# Mutating a minibinder against a streptococcal pilin isopeptide linker domain-containing protein

A tyrosine on a β-strand is the only aromatic residue in the site studied here, which also contains a valine, small polar residues and several acidic side chains. The target is a streptococcal pilin isopeptide linker domain-containing protein from Eubacteriales, possibly a single domain of it, and the binder is an 88-residue helical miniprotein. All structures and outcomes come from computational prediction, and real binding may differ.

Target sequence: MQRKTVRCTVLSLALATAAFARYNVTWECTPRLTFSGTTATAGLVVKAQAGASIEADLTLYRLNGSRQIEVASWSESGAVSLAFSDTVSCSRGYDYLLEVDVTVVGDGGSDYITKSASATCN

Starting binder: NSLERLKELGFSEKEVEEFIKELLEKAEKGESVDEELKALAKIAKKSGKPREIMSAFIILVGDYAKKNGFDLDKAFAIAKKIKKILLQ

A model of the two together, with the target as the first chain:
Amino acid sequence: MQRKTVRCTVLSLALATAAFARYNVTWECTPRLTFSGTTATAGLVVKAQAGASIEADLTLYRLNGSRQIEVASWSESGAVSLAFSDTVSCSRGYDYLLEVDVTVVGDGGSDYITKSASATCN
Amino acid sequence: NSLERLKELGFSEKEVEEFIKELLEKAEKGESVDEELKALAKIAKKSGKPREIMSAFIILVGDYAKKNGFDLDKAFAIAKKIKKILLQ
């Protein structure tokens, strides 16, 4: 069986990541923050095992130096999957940070996931 | 494994399970769990690893509730309270 895996650093890193996967029942948790003009779109996709229950808290911050100023927040729930999207009117010249805190409970176990996405309103 | 991580940090498995059971039983009766969570937060802060400990408890509350037929809405409410304490 021919092997080139030692030469592909990206493939080796992906395999190591899969071997140390931290989620018990969650296979996707992806926040997204994008801008169209001054309108931010805040999004989250969660995919989990059959029978799982999902609860997510999302907070959008405007960054002002070292301060984080909350401009919006959401509490969402779903079964097996969660697809959330909403828009927020924002101010030009600021960076924004979307933080998500997700709890997933299923027969295979439970997960608690914190992730973020950032973008600038230009 | 969250329970194994708490045991490595010096928590007793039996005490963790009894604490979680108490939280869920109180929540299902509509009783406050604030005093119990304040006590947990003190222990977590004193340990020097508050995020690791609080995250483990969120996971274990979910696990215990699912395995033992507790109302998952109560488990999620406890998890949200733990998250809020951690952020303060």

The binder's helix 4 lies along target residues Val105 to Tyr112, including a loop that carries Asp107. Its helix 5 reaches target Val105 and the strands bearing Glu55, Asp57 and Asp101. Each round mutates the template, meaning the best design so far, and is judged against it.

## Round 1: binder position 83

The first mutation puts glutamine in place of Lys83 on helix 5. The lysine forms salt bridges with target Glu55 and Asp57, hydrogen-bonds to Thr103 and rests against Asp101 and Tyr112. Predicted affinity decreases sharply, and no reliable pose emerges. Glutamine can still form hydrogen bonds but is shorter and neutral, which suggests that this acidic patch needs a positive charge.

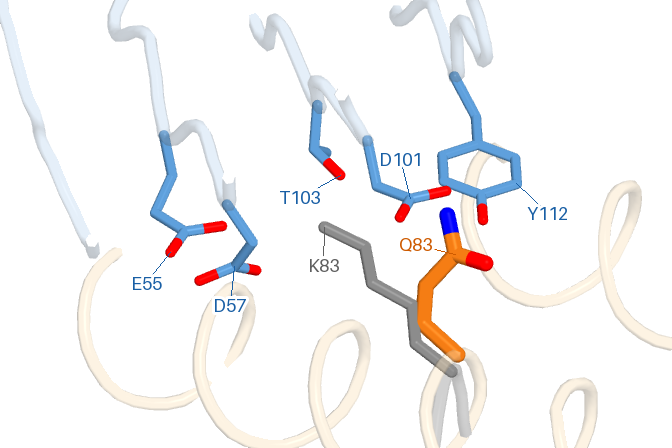
Glutamine (orange, as for all new side chains) in place of binder Lys83 (gray, as for all old ones), overlaid on the template pose with target Glu55, Asp57, Asp101, Thr103 and Tyr112 in blue. The close-ups each come from a single predicted structure, whose polar contacts are dashed; the description keeps to bonds found in a majority of the models.

## Round 2: binder position 72

This variant has methionine in place of Leu72, a helix 5 residue in contact with target Val105. It is far inferior by the score and cannot be placed on the target with confidence. Methionine is hydrophobic too, so the contact may depend on leucine's compact, branched shape.

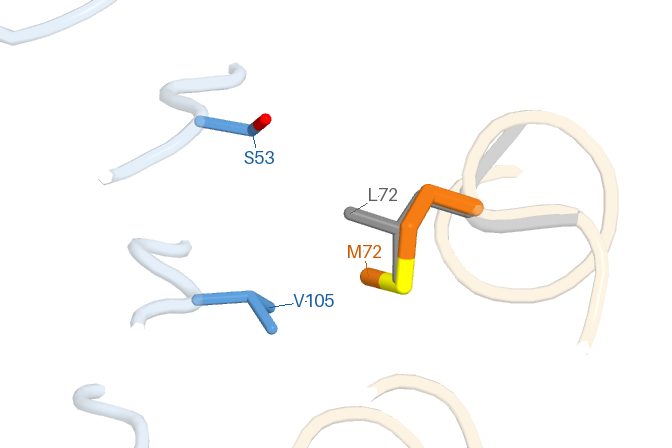
Methionine in place of binder Leu72, overlaid on the template pose near target Ser53 and Val105.

## Round 3: binder position 58

Ile58 on helix 4 leans on the target's Tyr112. Valine in place of Ile58 is predicted to destabilize the complex severely, leaving the binding mode uncertain. Valine is just one carbon smaller, and that extra reach is probably needed to meet the ring.

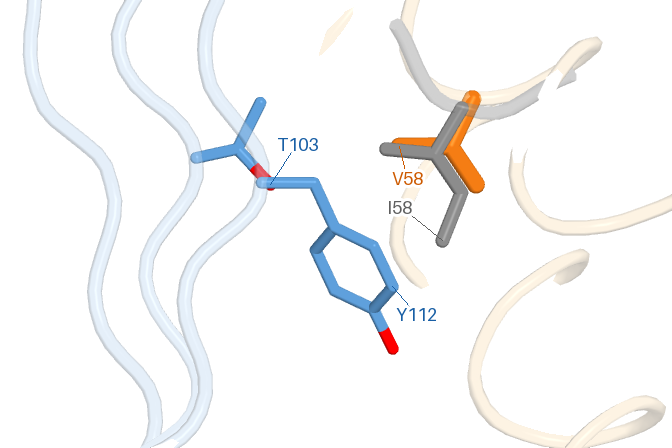
Valine in place of binder Ile58, with target Thr103 and Tyr112.

## Round 4: binder position 80

Next comes leucine in place of Lys80, which pairs with target Glu55 and Asp57 from helix 5 and hydrogen-bonds to Ser75. Predicted affinity decreases steeply, with no dependable pose. Leucine can make neither kind of interaction and would presumably leave the carboxylates facing a nonpolar group.

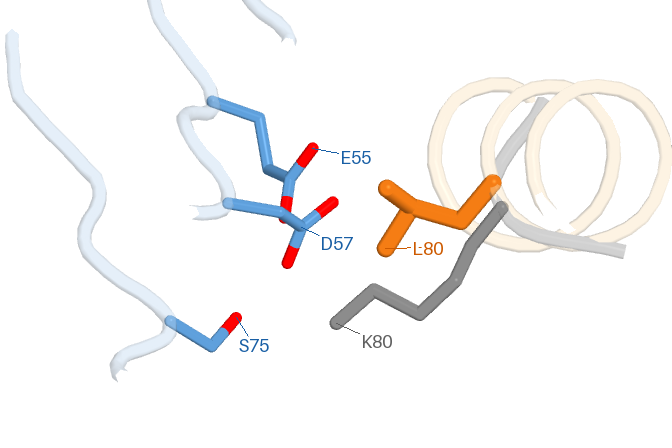
Leucine in place of binder Lys80, overlaid on the template pose with target Glu55, Asp57 and Ser75.

## Round 5: binder position 55

The binder's Ser55, on helix 4, sits against target Tyr112. With tyrosine in place of Ser55, the design is far inferior by the score and has no well-defined position on the target. Aromatic rings often stack favorably, but there may be too little room here for a second one.

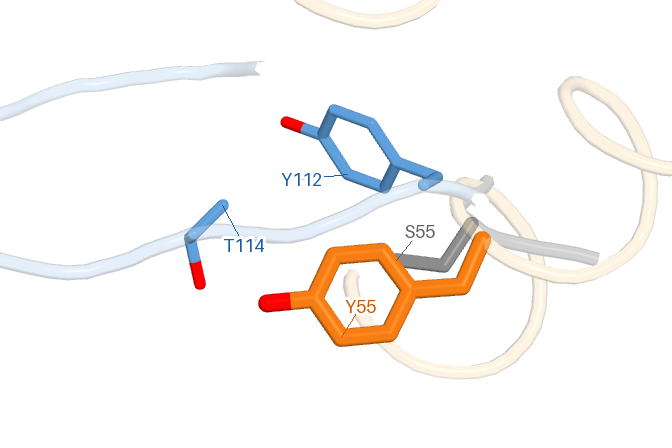
Tyrosine in place of binder Ser55, overlaid on the template pose beside target Tyr112 and Thr114.

## Round 6: binder position 66

Here the mutation is serine in place of Lys66 on helix 4. The lysine runs along target Val105, Gly106 and Asp107 and forms a salt bridge with the aspartate. The change is predicted to destabilize the complex greatly, and docking becomes uncertain. Serine likely lacks both the length to cover this loop and the charge to hold it.

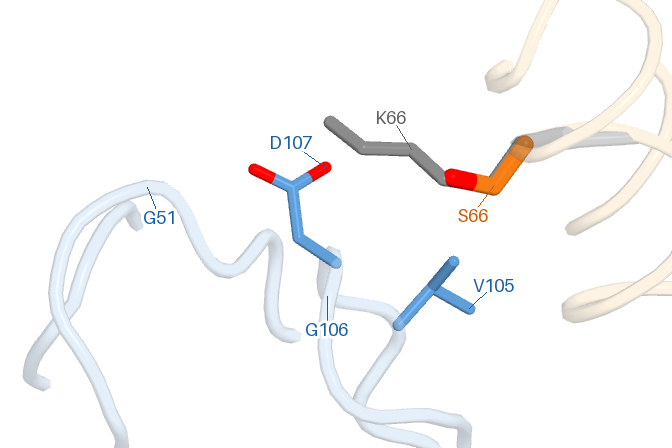
Serine in place of binder Lys66, overlaid on the template pose with target Gly51, Val105, Gly106 and Asp107.

## Round 7: binder position 83

Glutamate in place of Lys83 reverses the charge of a residue that pairs with target Glu55 and Asp57. Predicted affinity decreases drastically, and no credible pose is found. Repulsion from these acids and Asp101 is plausible, although the glutamine result suggests that losing the positive charge is damaging enough.

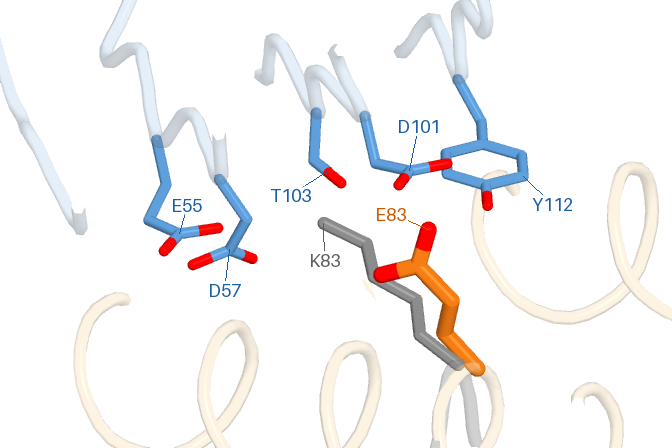
Glutamate in place of binder Lys83, overlaid on the template pose among target Glu55, Asp57, Asp101, Thr103 and Tyr112.

## Round 8: binder position 72

This round tests glutamate in place of Leu72, the neighbor of target Val105. The variant is far inferior by the score, and its placement is unreliable. Like methionine, glutamate lacks leucine's shape, and burying its charge against a valine would probably add a further cost.

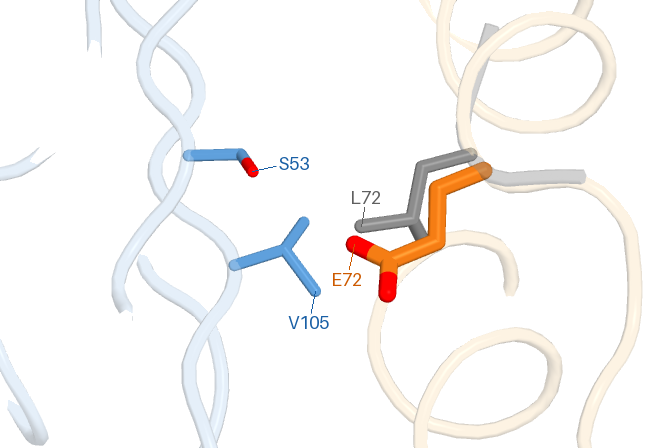
Glutamate in place of binder Leu72, overlaid on the template pose near target Ser53 and Val105.

## Round 9: binder positions 17 and 73

Two mutations arrive together: isoleucine in place of Glu17 on helix 2, and lysine in place of Asp73 on helix 5. Neither original residue touches the target consistently. The pair is superior by the score, and both are carried into the new template.

The new side chains also make no lasting target contact. Elsewhere, binder Met54 now meets target Tyr112, while binder Lys83 loses its salt bridge to Glu55. A less negative binder may suit this acidic site, but that is an inference, and neither mutation can be credited alone.

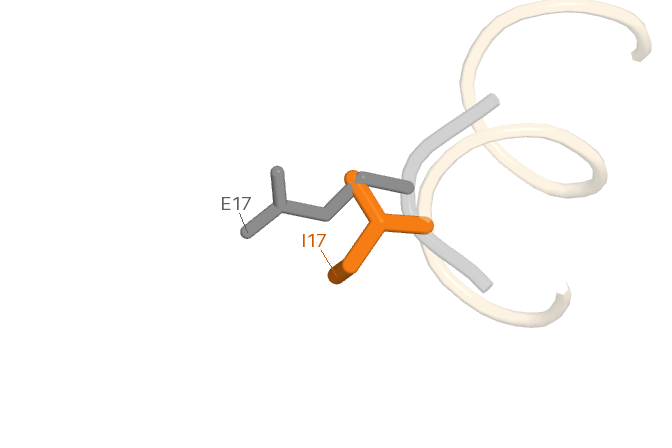
Isoleucine in place of binder Glu17, with no target residue close enough to draw.

## Round 10: binder positions 72 and 76

This variant combines phenylalanine in place of Leu72 with aspartate in place of Phe76. The leucine touches target Val105, and the Phe76 ring spreads across Ser53, Ile54, Glu55, Thr103 and Val105. Predicted affinity decreases heavily, and no trustworthy pose remains. Aspartate would remove a broad contact and put a negative charge near Glu55, while a ring at 72 may fit poorly. Their contributions cannot be separated.

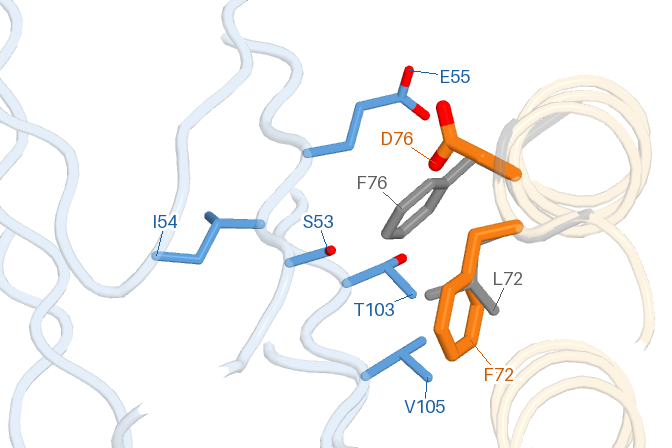
Phenylalanine in place of binder Leu72 and aspartate in place of Phe76, overlaid on the template pose with target Ser53, Ile54, Glu55, Thr103 and Val105.

## Round 11: binder position 72

Serine in place of Leu72 puts a small polar group where the template contacts target Val105. It is predicted to destabilize the complex strongly. The binder shifts, and the serine hydrogen-bonds to target Ser53 instead of touching the valine. That bond apparently cannot replace the packing, and every variant at this position is consistent with a need for leucine's particular fit.

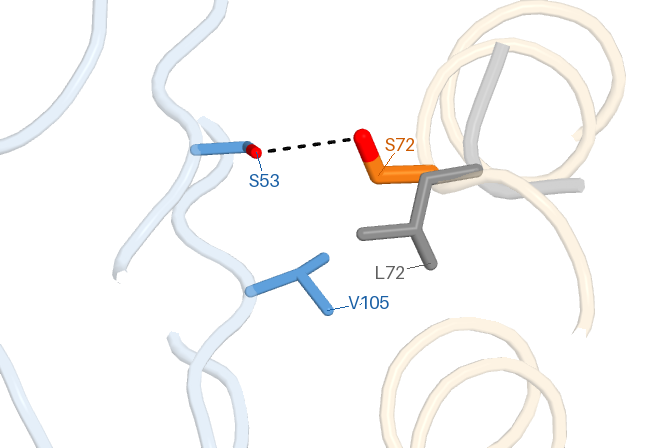
Serine in place of binder Leu72, with target Ser53 and Val105.

## Round 12: binder position 83

The mutation is arginine in place of Lys83, which in the current template forms a salt bridge with target Asp57 and touches Asp101 and Tyr112. Predicted affinity increases, and the variant becomes the template.

Arginine keeps those interactions and also packs against Asp57. Binder Lys80 gains a similar contact with Asp57, while binder Ser55 loses touch with Tyr112. Unlike glutamine and glutamate, arginine preserves the positive charge, and its broad guanidinium group probably covers the acidic patch better than lysine's amine.

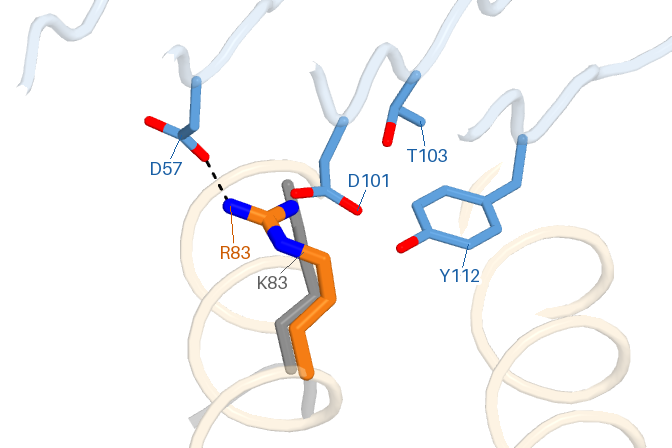
Arginine in place of binder Lys83, with target Asp57, Asp101, Thr103 and Tyr112.

## Round 13: binder position 26

Lys26 lies on helix 2 and has no regular contact with the target. Arginine in place of Lys26 is inferior by the score. The arginine makes no regular contact either, and binder Lys80 loses its packing against target Asp57. The contacts do not show how the two changes are linked.

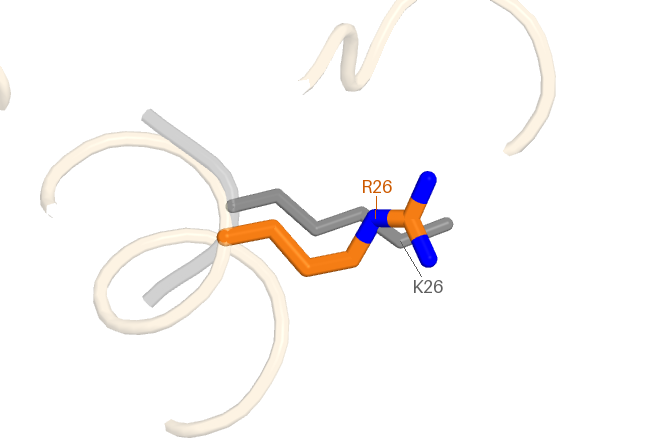
Arginine in place of binder Lys26, with no target residue near enough to show.

## Round 14: binder position 59

This round introduces threonine in place of Ile59, a helix 4 residue lying over target Ser110, Asp111 and Tyr112. Predicted affinity decreases markedly. Threonine touches the same residues, but the binder moves and its Phe76 loses contact with target Ile54. The smaller, more polar side chain likely seats the helix less well on this strand.

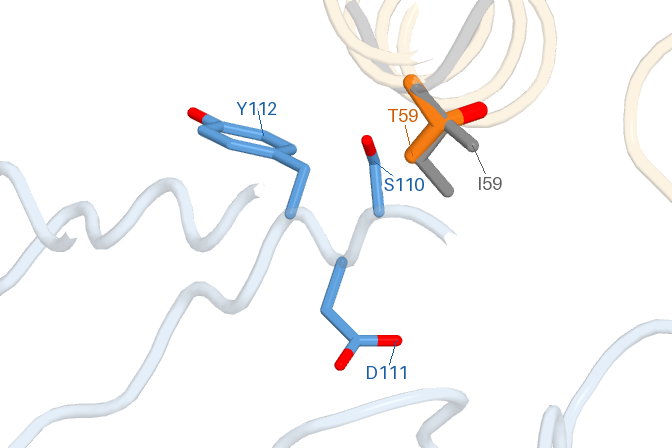
Threonine in place of binder Ile59, with the template overlaid on the new pose beside target Ser110, Asp111 and Tyr112.

## Round 15: binder position 22

Lysine in place of Glu22 reverses a charge on helix 2, at a position with no persistent target contact. The mutation is predicted to stabilize the complex and is carried into the template. The lysine gains no such contact, so direct interactions do not explain the result. As in round 9, a more positive binder may complement the acidic site.

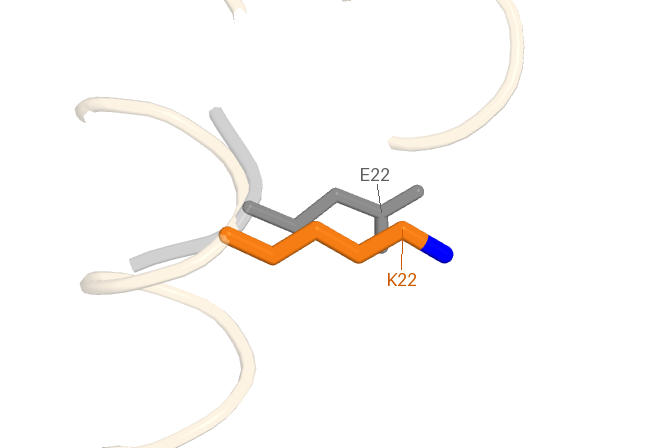
Lysine in place of binder Glu22, with no target residue in drawing range.

## Round 16: binder position 86

The variant has phenylalanine in place of Leu86, a helix 5 residue that does not consistently reach the target. Predicted affinity is essentially unchanged, and the template is retained. The ring finds no stable partner on the target, and binder Phe76 loses its contact with Ile54 at no evident cost.

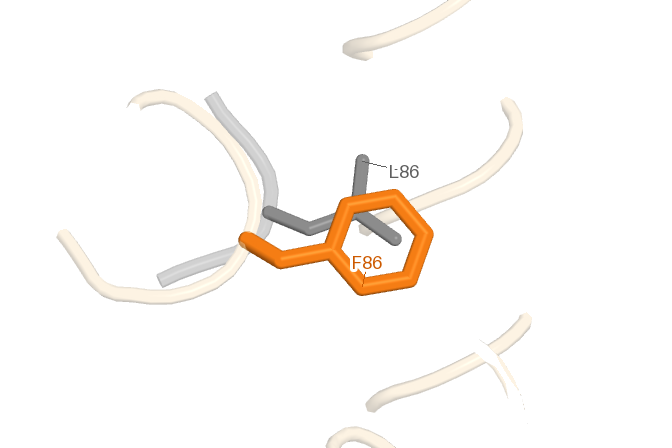
Phenylalanine in place of binder Leu86, with no target residue close enough to appear.

## Round 17: binder position 20

Valine in place of Ile20 shortens a helix 2 side chain that has no sustained target contact. The design is far inferior by the score. Valine stays clear of the target too, yet the pose changes and binder Phe76 separates from target Ile54. That contact was dispensable in round 16, so a likelier cause is looser internal packing that displaces the binding helices.

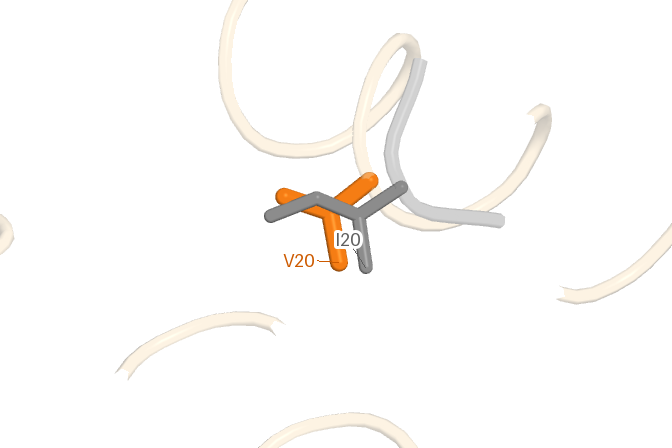
Valine in place of binder Ile20, with no target residue nearby to draw.

## The resulting design

The best design is the template from round 15. It carries isoleucine in place of Glu17, lysine in place of Glu22 and of Asp73, and arginine in place of Lys83. It is far superior to the start by the score, and its interface is predicted with confidence.

Final binder: NSLERLKELGFSEKEVIEFIKKLLEKAEKGESVDEELKALAKIAKKSGKPREIMSAFIILVGDYAKKNGFDLKKAFAIAKKIRKILLQ

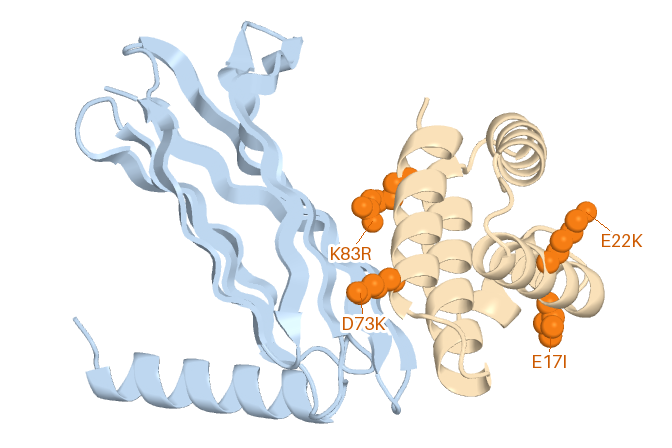
The final complex, with the target in pale blue, the binder in pale orange and the side chains that differ from the start as orange spheres.

## What the predictions favor

The predictions favor long, positive side chains opposite the target's acids: binder Lys66 at Asp107, and Lys80 and Arg83 at Asp57. Arginine is preferred to lysine at 83. Neutral replacements at any of these positions, or glutamate at 83, greatly decrease predicted affinity.

They also favor closely fitted hydrophobic residues. Binder Met54, Ile58 and Ile59 gather around target Tyr112, Leu72 meets Val105, and Phe76 spans the strands beside it, although Phe76 is never mutated alone. Binder Asp63, also untested individually, hydrogen-bonds to target Ser110 in both the starting and final designs.

Away from the interface, the predictions lean toward fewer acidic residues, though the reason is uncertain. They argue against shortening the binder's Ile20, Ile58 or Ile59, placing a bulky ring at position 55, or replacing Leu72, even with the similarly hydrophobic methionine.